Student: The target is a type II toxin-antitoxin system PemK/MazF family toxin from a Campylobacteraceae bacterium.

Target sequence: MKRIEQGDIYLVNFGRKYNSEIGKIRPAVIVQHDMLNRTLPHVRYKGVLVVPLTTDDVITEYKITVSKRENLHKDSFIIANWICTIDYTHILFEKGRLTKLRAQEIEELKKRICALM

Starting antibody Fv: VH: EVQLQESGPSLVKPSQTLSLTCSVTGDSITNHKWSWIRKFPGNKLEYMGYIRYSGSTFYHPSLKSRISITRDTSKNQYYLQLNSVTTEDTATYYCARSDLEYWGQGTSVTVSS VL: DIVLTQSPATLSVTPGDSVSLSCRASQSIRFYLHWYQQKSHESPRLLIKYADLLESGIPSRFSGSGSGTDFTLSINSVETEDFGMYFCQQDLDDDLTFGGGTKLEIK

The predicted pose of the binder on its target:
Amino acid sequence: MKRIEQGDIYLVNFGRKYNSEIGKIRPAVIVQHDMLNRTLPHVRYKGVLVVPLTTDDVITEYKITVSKRENLHKDSFIIANWICTIDYTHILFEKGRLTKLRAQEIEELKKRICALM
Amino acid sequence: EVQLQESGPSLVKPSQTLSLTCSVTGDSITNHKWSWIRKFPGNKLEYMGYIRYSGSTFYHPSLKSRISITRDTSKNQYYLQLNSVTTEDTATYYCARSDLEYWGQGTSVTVSS
Amino acid sequence: DIVLTQSPATLSVTPGDSVSLSCRASQSIRFYLHWYQQKSHESPRLLIKYADLLESGIPSRFSGSGSGTDFTLSINSVETEDFGMYFCQQDLDDDLTFGGGTKLEIK
């Protein structure tokens, strides 16, 4: 079972979208705490909390910019209010990890997510 | 459901400006990036450029001196202007959402004297 | 510009045949290769994203493979509705390009 860590960015297959907006296959950042990530091999339900990225320059206060780097080949934006749970098997590990958020970026994302509640 | 429809003249004279409109229904154009693509006689496709949520643009380098993509968010429309056209700009023009999943039906434009 | 070269230019087949269409990139595009179908008088239709990921609603007889510079679209047991043009497209960066197309036609 491939190990994942908070802040990792992978391609994720979200499947067919609801009538609005997060597309089918796009980069997503793993936002759940690494304690949860370490327990995945030992639980029956392998849900993973993620936030999708977009290359669309959405005007919102919940946006975090991630400049292209490593295997993330386009400048991208994390849209914090698009947080969702996906099945571990929907992470496209064969395409490789695209990049990983810096610690400061992770803390900013957590602030934006908490501000939604 | 997102739908796109191109409109504009089917005939343009050389050296004039080609102006096309894409009308979008089923979503706001401020929610996505929007593209123009053209297909030449002989089935060659060329990506022309896009306009972002913010209104900023990207243009294919070969067209950068002649192309302009703009929008009117109140009409939910975005536009292509191509200056100084020649007969080599004769093509079918498509508007599309930038993920290229949703395309308009295309509009045929002939550049001829 | 990244050049995508599709071959063959034309492929004549009988319904029921299995076929493979080639797309070759002038430099590595890793997995950033997508496949489209365009029938006469229609807009392009997305078939496959990221070299091998089949779009929802596309029949399972379509599949994609490859990475880097060499990519293949396969159609297992061609049906009459499959005839038309097929294009590959890369989006490694914002300056995306299309292949020249392969025409799939009835023999």
């Amino acid at each position: 079972m491939k190990r994942i860590e908070q802040g990792d960015i992978y391609l994720v297959n979200f499947g067919r979208k609801y009538n609005s907006e997060i597309g089918k296959i796009r980069p997503a950042v793993i936002v759940q705490h690494d304690m949860l990530n370490r327990t995945l091999p030992h639980v029956r339900y392998k849900g993973v909390l993620v936030v999708p990225l977009t290359t669309d320059d959405v005007i919102t206060e919940y946006k975090i910019t991630v400049s292209k780097r490593e295997n993330l080949h386009k400048d991208s934006f994390i849209i914090a209010n698009w947080i969702c749970t996906i099945d571990y098997t929907h992470i496209l590990f064969e395409k490789g990890r695209l990049t990983k958020l810096r610690a400061q970026e992770i803390e900013e994302l957590k602030k934006r997510i908490c501000a939604l509640m | 459901e997102v739908q796109l429809q191109e409109s504009g003249p089917s005939l343009v004279k050389p050296s004039q400006t080609l102006s096309l409109t894409c009308s979008v229904t089923g979503d706001s154009i401020t929610n996505h990036k929007w593209s123009w693509i053209r297909k030449f006689p002989g089935n060659k496709l060329e990506y022309m450029g896009y306009i972002r949520y913010s209104g900023s643009t990207f243009y294919h380098p070969s067209l950068k001196s002649r192309i302009s993509i703009t929008r009117d968010t109140s009409k939910n429309q975005y536009y292509l202007q191509l200056n100084s056209v020649t007969t080599e700009d004769t093509a079918t023009y498509y508007c599309a959402r930038s993920d290229l999943e949703y395309w308009g039906q295309g509009t045929s434009v002939t550049v001829s004297s | 510009d990244i050049v995508l070269t599709q071959s063959p230019a034309t492929l004549s087949v009988t319904p029921g045949d299995s076929v493979s269409l080639s797309c070759r990139a002038s430099q590595s595009i890793r997995f950033y290769l997508h496949w489209y179908q365009q029938k006469s008088h229609e807009s392009p239709r997305l078939l496959i994203k990221y070299a091998d990921l089949l779009e929802s609603g596309i029949p399972s007889r379509f599949s994609g493979s490859g990475s880097g510079t060499d990519f293949t679209l396969s159609i297992n047991s061609v049906e009459t509705e499959d005839f038309g043009m097929y294009f590959c497209q890369q989006d490694l960066d914002d300056d995306l390009t299309f292949g020249g197309g392969t025409k799939l036609e009835i023999k």

Tutor: All the structures and binding effects here come from computer prediction, not from laboratory measurement.

Student: Numbering each chain sequentially, what does light Tyr32Gln do? This CDR-L1 tyrosine hydrogen-bonds to the backbone of target Asn71 and rests against His73.

Tutor: Predicted affinity decreases sharply, and the antibody has no reliable placement on the target. Glutamine can still form hydrogen bonds, but it probably cannot match the ring's reach or its flat contact with the histidine.

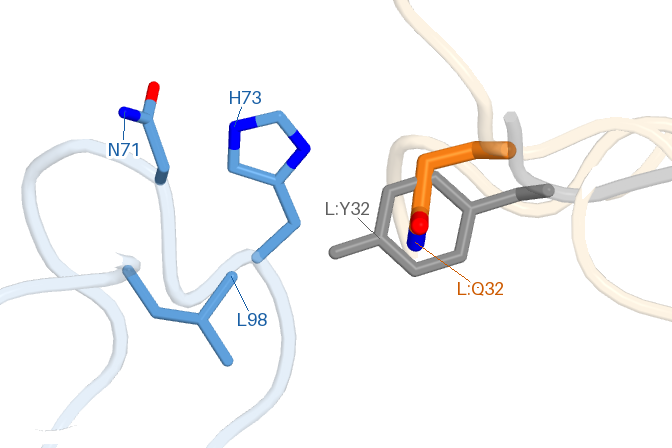
Light Tyr32Gln near target Asn71, His73 and Leu98, with the old side chain gray, the new one orange and target residues blue. Throughout, dashed lines are the polar contacts of just the one model drawn; the description keeps to bonds found in a majority of the models.

Student: What about heavy Ser54Lys in CDR-H2? The serine sits against target Asp57 and hydrogen-bonds to it.

Tutor: Computed binding goes down. The lysine loses those contacts and ends up near target Lys63. A positive charge might seem a good partner for aspartate, but this long side chain appears to overshoot and meet a like charge.

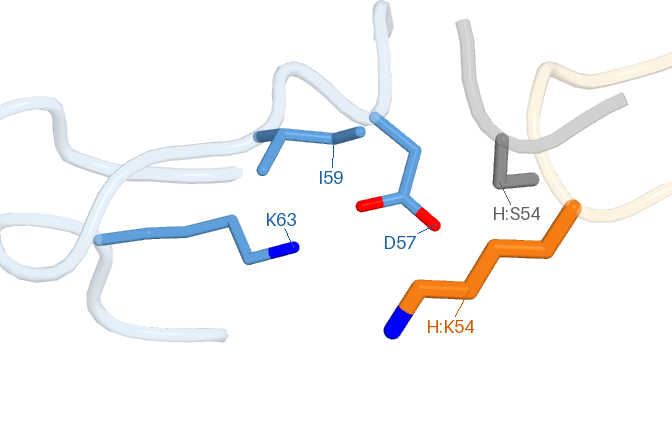
Heavy Ser54Lys with target Asp57, Ile59 and Lys63.

Student: Heavy Lys33, in CDR-H1, touches target Thr55 and Asp56, hydrogen-bonding to the threonine and, through its own backbone, to the aspartate. How does Lys33Leu fare?

Tutor: Predicted binding is greatly reduced, and the complex becomes too uncertain to read contacts from. A branched, greasy side chain may fit poorly against this polar loop, though that alone does not show that the lysine's charge is needed.

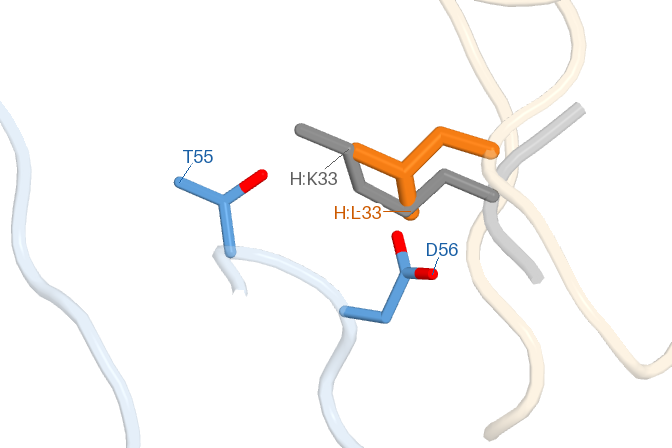
Heavy Lys33Leu with target Thr55 and Asp56.

Student: And heavy Tyr53Asp? That CDR-H2 ring lies against target Asp57 and Val58.

Tutor: Predicted affinity decreases, with no dependable binding arrangement. The mutation removes a broad contact surface and brings a negative charge toward target Asp56 and Asp57. Either could be responsible.

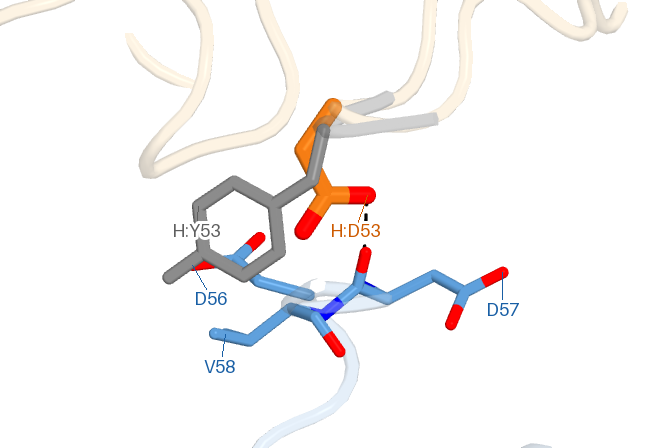
Heavy Tyr53Asp with target Asp56, Asp57 and Val58.

Student: Heavy Gly55, also in CDR-H2, has no consistent contact with the target. What happens with Gly55Glu?

Tutor: Computed binding goes up, so this candidate becomes the baseline. The glutamate makes no lasting contact either, but the backbone of neighboring heavy Ser54 gains a hydrogen bond to target Asp57. Replacing a flexible glycine may settle the loop into a more useful shape.

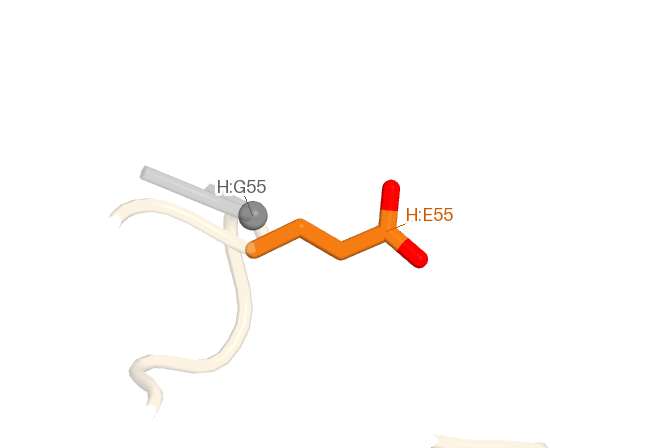
Heavy Gly55Glu, with no target residue close enough to be drawn.

Student: On that baseline, how about light Phe31Asp? The CDR-L1 phenylalanine nestles against target Leu11 and Lys95.

Tutor: There is a large decrease in predicted affinity, and no well-defined complex emerges. Leucine and the carbon stem of lysine offer a nonpolar surface. Aspartate probably covers too little of it and is costly to pull out of water, even with a positive charge nearby.

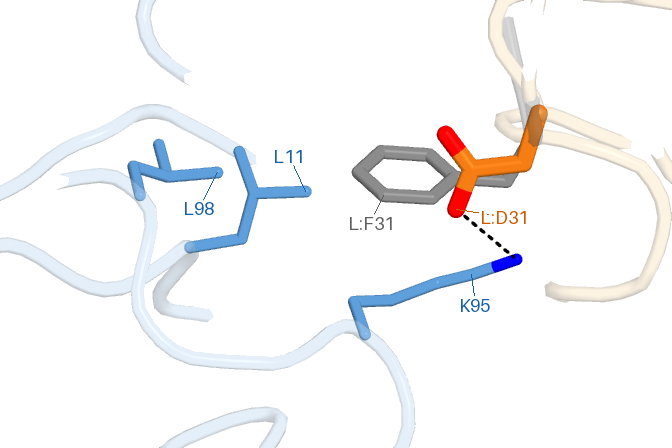
Light Phe31Asp with target Leu11, Lys95 and Leu98.

Student: Light Asp91, in CDR-L3, forms a salt bridge with target Lys74. What comes of Asp91Gln?

Tutor: Computed binding goes down steeply, leaving the antibody's position uncertain. Glutamine is polar but neutral, and slightly longer. The likely lesson is that target Lys74 needs a well-placed negative partner.

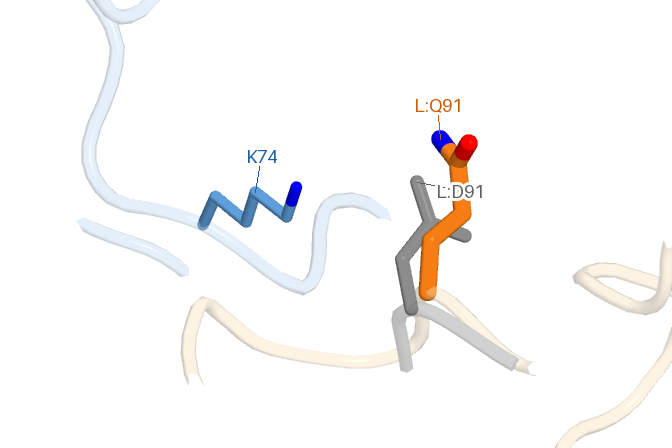
Light Asp91Gln with target Lys74.

Student: What about light Tyr50Ala in CDR-L2? The tyrosine presses on target Leu11 and Ile25, and its backbone hydrogen-bonds to Lys95.

Tutor: Predicted binding is strongly reduced, and no trustworthy placement is found. Alanine still has the backbone group, so the loss probably comes from uncovering the hydrophobic strand residues that the ring shielded.

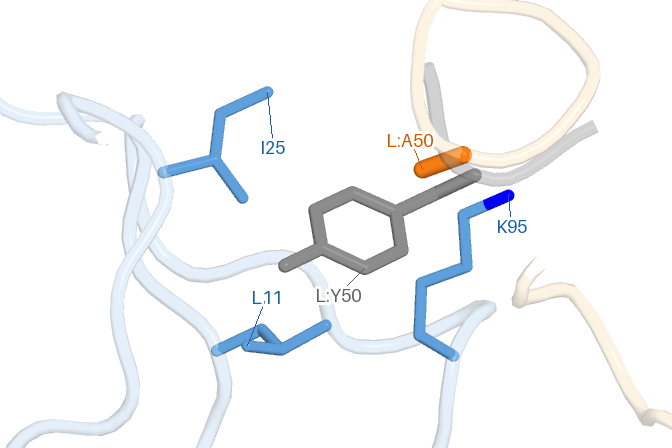
Light Tyr50Ala with target Leu11, Ile25 and Lys95.

Student: In the same loop, light Leu53 touches target Ile25 and Lys95. How does Leu53Ile compare?

Tutor: Predicted affinity increases, and the mutation joins heavy Gly55Glu in the baseline. Isoleucine keeps the contact with target Ile25 but not with Lys95, while heavy Asp27 gains a hydrogen bond to target Ser20. Branching closer to the backbone may improve the fit, but the contacts do not clearly explain the gain.

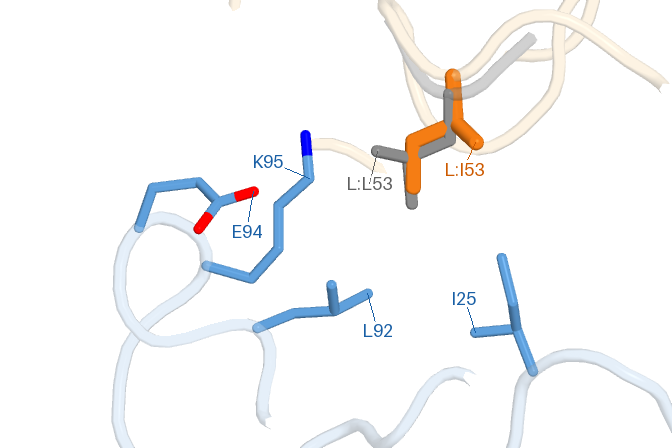
Light Leu53Ile with target Ile25, Leu92, Glu94 and Lys95.

Student: Light Ser56, in CDR-L2, only grazes target Arg16. What does Ser56Gly do?

Tutor: Predicted binding is essentially unchanged, and the baseline keeps its serine. The glycine just brushes target Lys24, and the bond between heavy Asp27 and target Ser20 disappears. Neither that bond nor this peripheral side chain seems to contribute much.

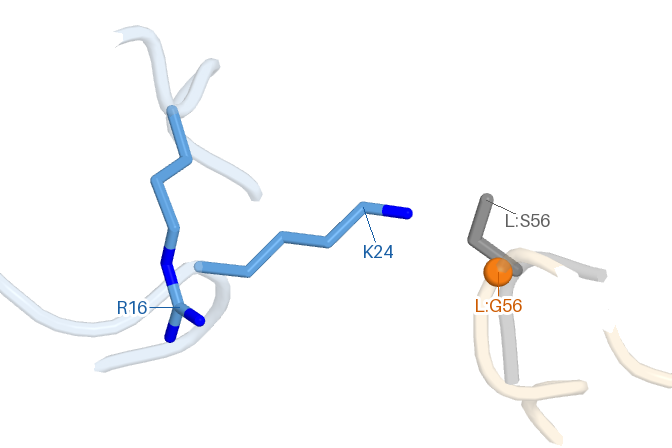
Light Ser56Gly with target Arg16 and Lys24.

Student: Heavy Arg52, in CDR-H2, lies against target Asp57, forms a salt bridge with it and hydrogen-bonds to the Thr55 backbone. What about Arg52Tyr?

Tutor: Computed binding goes down. Tyrosine still touches target Asp57 but makes neither the bridge nor the hydrogen bond. Contacts with target Asp56 also shift: heavy His32 and the Lys33 backbone gain hydrogen bonds, while the Tyr53 backbone loses its bond. Bulk apparently cannot make up for the missing positive charge.

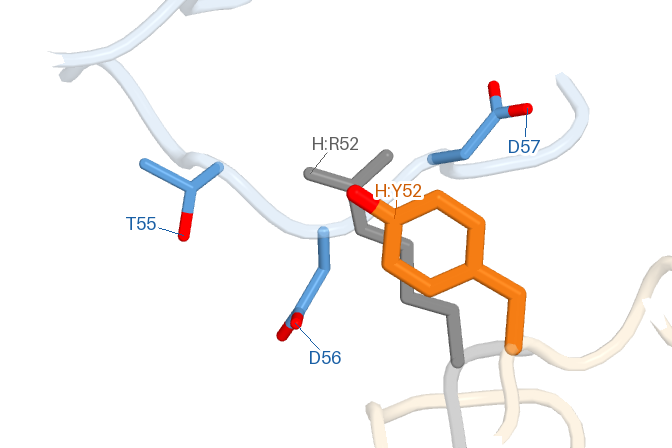
Heavy Arg52Tyr with target Thr55, Asp56 and Asp57.

Student: And heavy Arg52Ser, replacing the same arginine beside target Thr55 and Asp57?

Tutor: Here predicted affinity decreases markedly. Serine makes no sustained contact, and the bonds from the heavy Ser54 backbone to target Asp57 and from heavy Asp27 to target Ser20 are lost. Taken with the tyrosine, this suggests that both reach and charge matter.

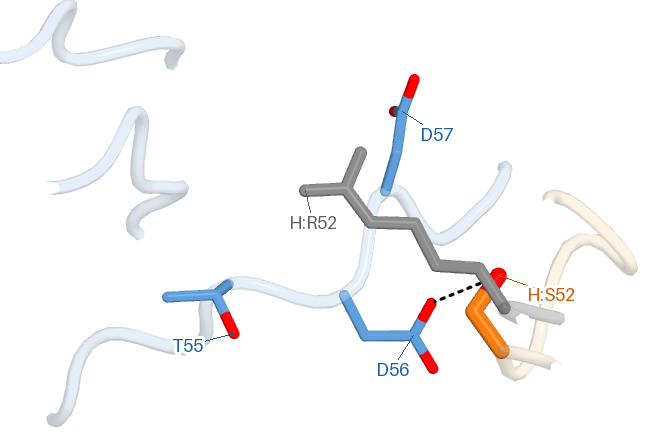
Heavy Arg52Ser with target Thr55, Asp56 and Asp57.

Student: Light Arg30, in CDR-L1, leans on target Asn71 and hydrogen-bonds to its backbone. How does Arg30Ser turn out?

Tutor: Computed binding stays about level, so the baseline stands. Serine has no regular contact with the target, and heavy Arg52 loses its bond to the target Thr55 backbone. Light Arg30 may gain little by trading hydrogen bonds with water for those with the target.

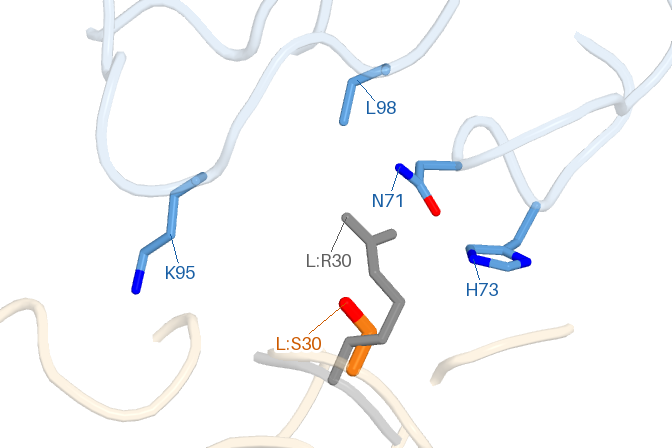
Light Arg30Ser with target Asn71, His73, Lys95 and Leu98.

Student: What about light Tyr50Trp? The tyrosine covers target Leu11 and Ile25, with its backbone bonded to Lys95.

Tutor: Predicted binding is reduced by a wide margin. Tryptophan keeps the Ile25 contact and the backbone bond but loses Leu11. The heavy chain's contacts change too, including loss of the salt bridge from Arg52 to target Asp57. The larger ring may shift the whole antibody. Since alanine also fares badly, the site seems to need a close fit.

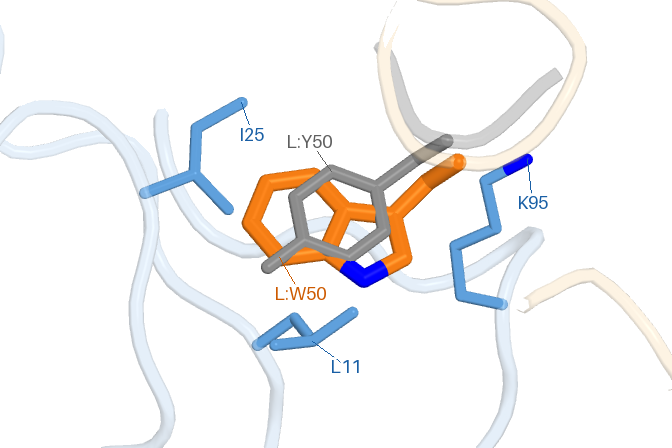
Light Tyr50Trp with target Leu11, Ile25 and Lys95.

Student: In this baseline, heavy Lys33 hydrogen-bonds to target Thr55 and touches Asp56. What happens with Lys33Pro?

Tutor: Predicted binding is improved, making this candidate the new baseline. Proline stays against target Asp56 without the Thr55 bond. The heavy Tyr53 backbone gains a hydrogen bond to target Asp57, while heavy Asp27 lets go of target Ser20. The lysine's charge is thus dispensable. Given the leucine result on the starting design, proline's compact, rigid shape is a likelier explanation than hydrophobicity.

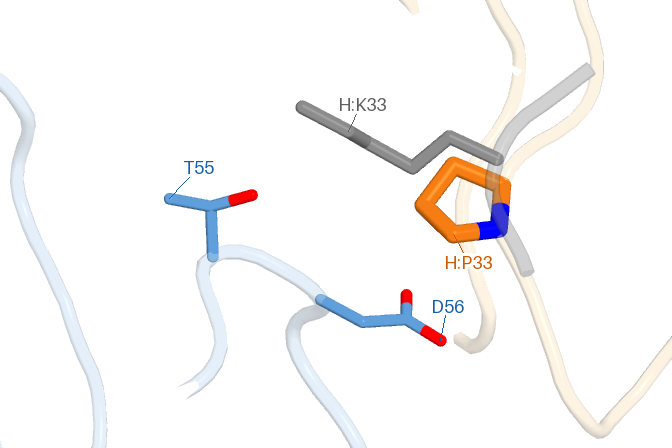
Heavy Lys33Pro with target Thr55 and Asp56.

Student: And light Tyr32Val? The tyrosine still bonds to the target Asn71 backbone and rests on His73.

Tutor: Computed binding goes down a long way, with no credible arrangement for the complex. Valine is short and has no side-chain hydrogen-bonding group. Neither it nor polar glutamine replaces tyrosine, which suggests that the ring and its hydroxyl work together.

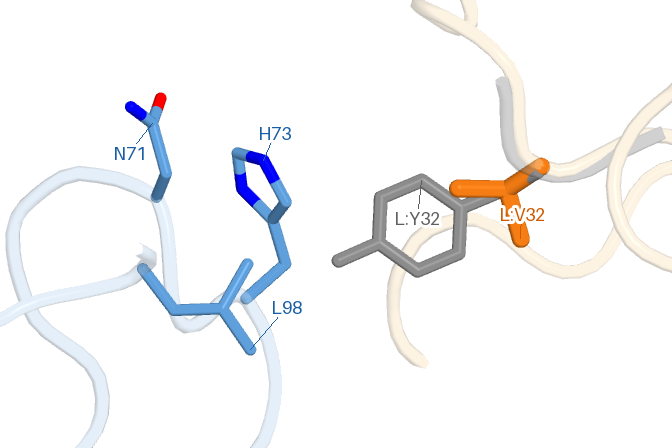
Light Tyr32Val, laid onto the earlier design's pose, with target Asn71, His73 and Leu98.

Student: Which design is best overall?

Tutor: The one carrying heavy Lys33Pro/Gly55Glu and light Leu53Ile. Its predicted binding is greatly improved over the start, and its interface is modelled with confidence.

Its sequence: VH: EVQLQESGPSLVKPSQTLSLTCSVTGDSITNHPWSWIRKFPGNKLEYMGYIRYSESTFYHPSLKSRISITRDTSKNQYYLQLNSVTTEDTATYYCARSDLEYWGQGTSVTVSS VL: DIVLTQSPATLSVTPGDSVSLSCRASQSIRFYLHWYQQKSHESPRLLIKYADILESGIPSRFSGSGSGTDFTLSINSVETEDFGMYFCQQDLDDDLTFGGGTKLEIK

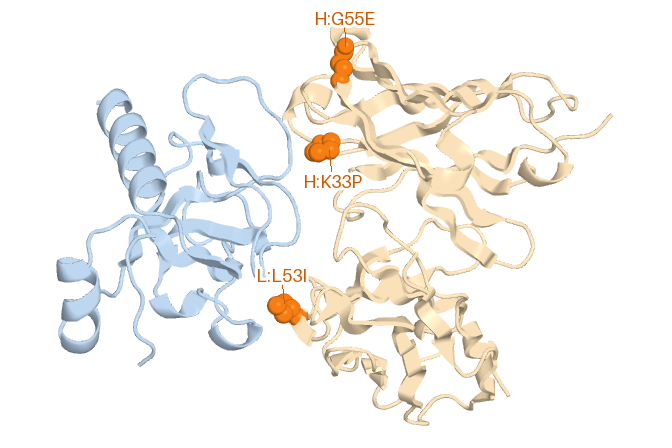
The whole final complex, with the target pale blue, the binder pale orange and side chains that differ from the start as orange spheres.

Student: So what does this target want from a binder?

Tutor: At the target's acidic loop, Thr55 to Ile59, the predictions favor a long, positive arginine at heavy 52, tyrosine at heavy 53 and a small hydrogen-bonding serine at heavy 54. Proline at heavy 33 and glutamate at heavy 55 help, possibly by shaping the antibody's loops.

Around target Leu11, Ile25 and Lys95, they favor closely fitted nonpolar surfaces: phenylalanine at light 31, tyrosine at light 50 and isoleucine at light 53. Light Asp52 also pairs with target Lys95, though no candidate tests it. The target loop bearing Asn71, His73 and Lys74 calls for tyrosine at light 32 and a negative charge at light 91. Light 30 and 56 each tolerate a smaller residue.

The predictions argue against swapping the contacting aromatics for small or charged residues, enlarging light 50, or removing the charge at heavy 52 or light 91. They also disfavor leucine at heavy 33 and a lysine at heavy 54 that reaches toward target Lys63.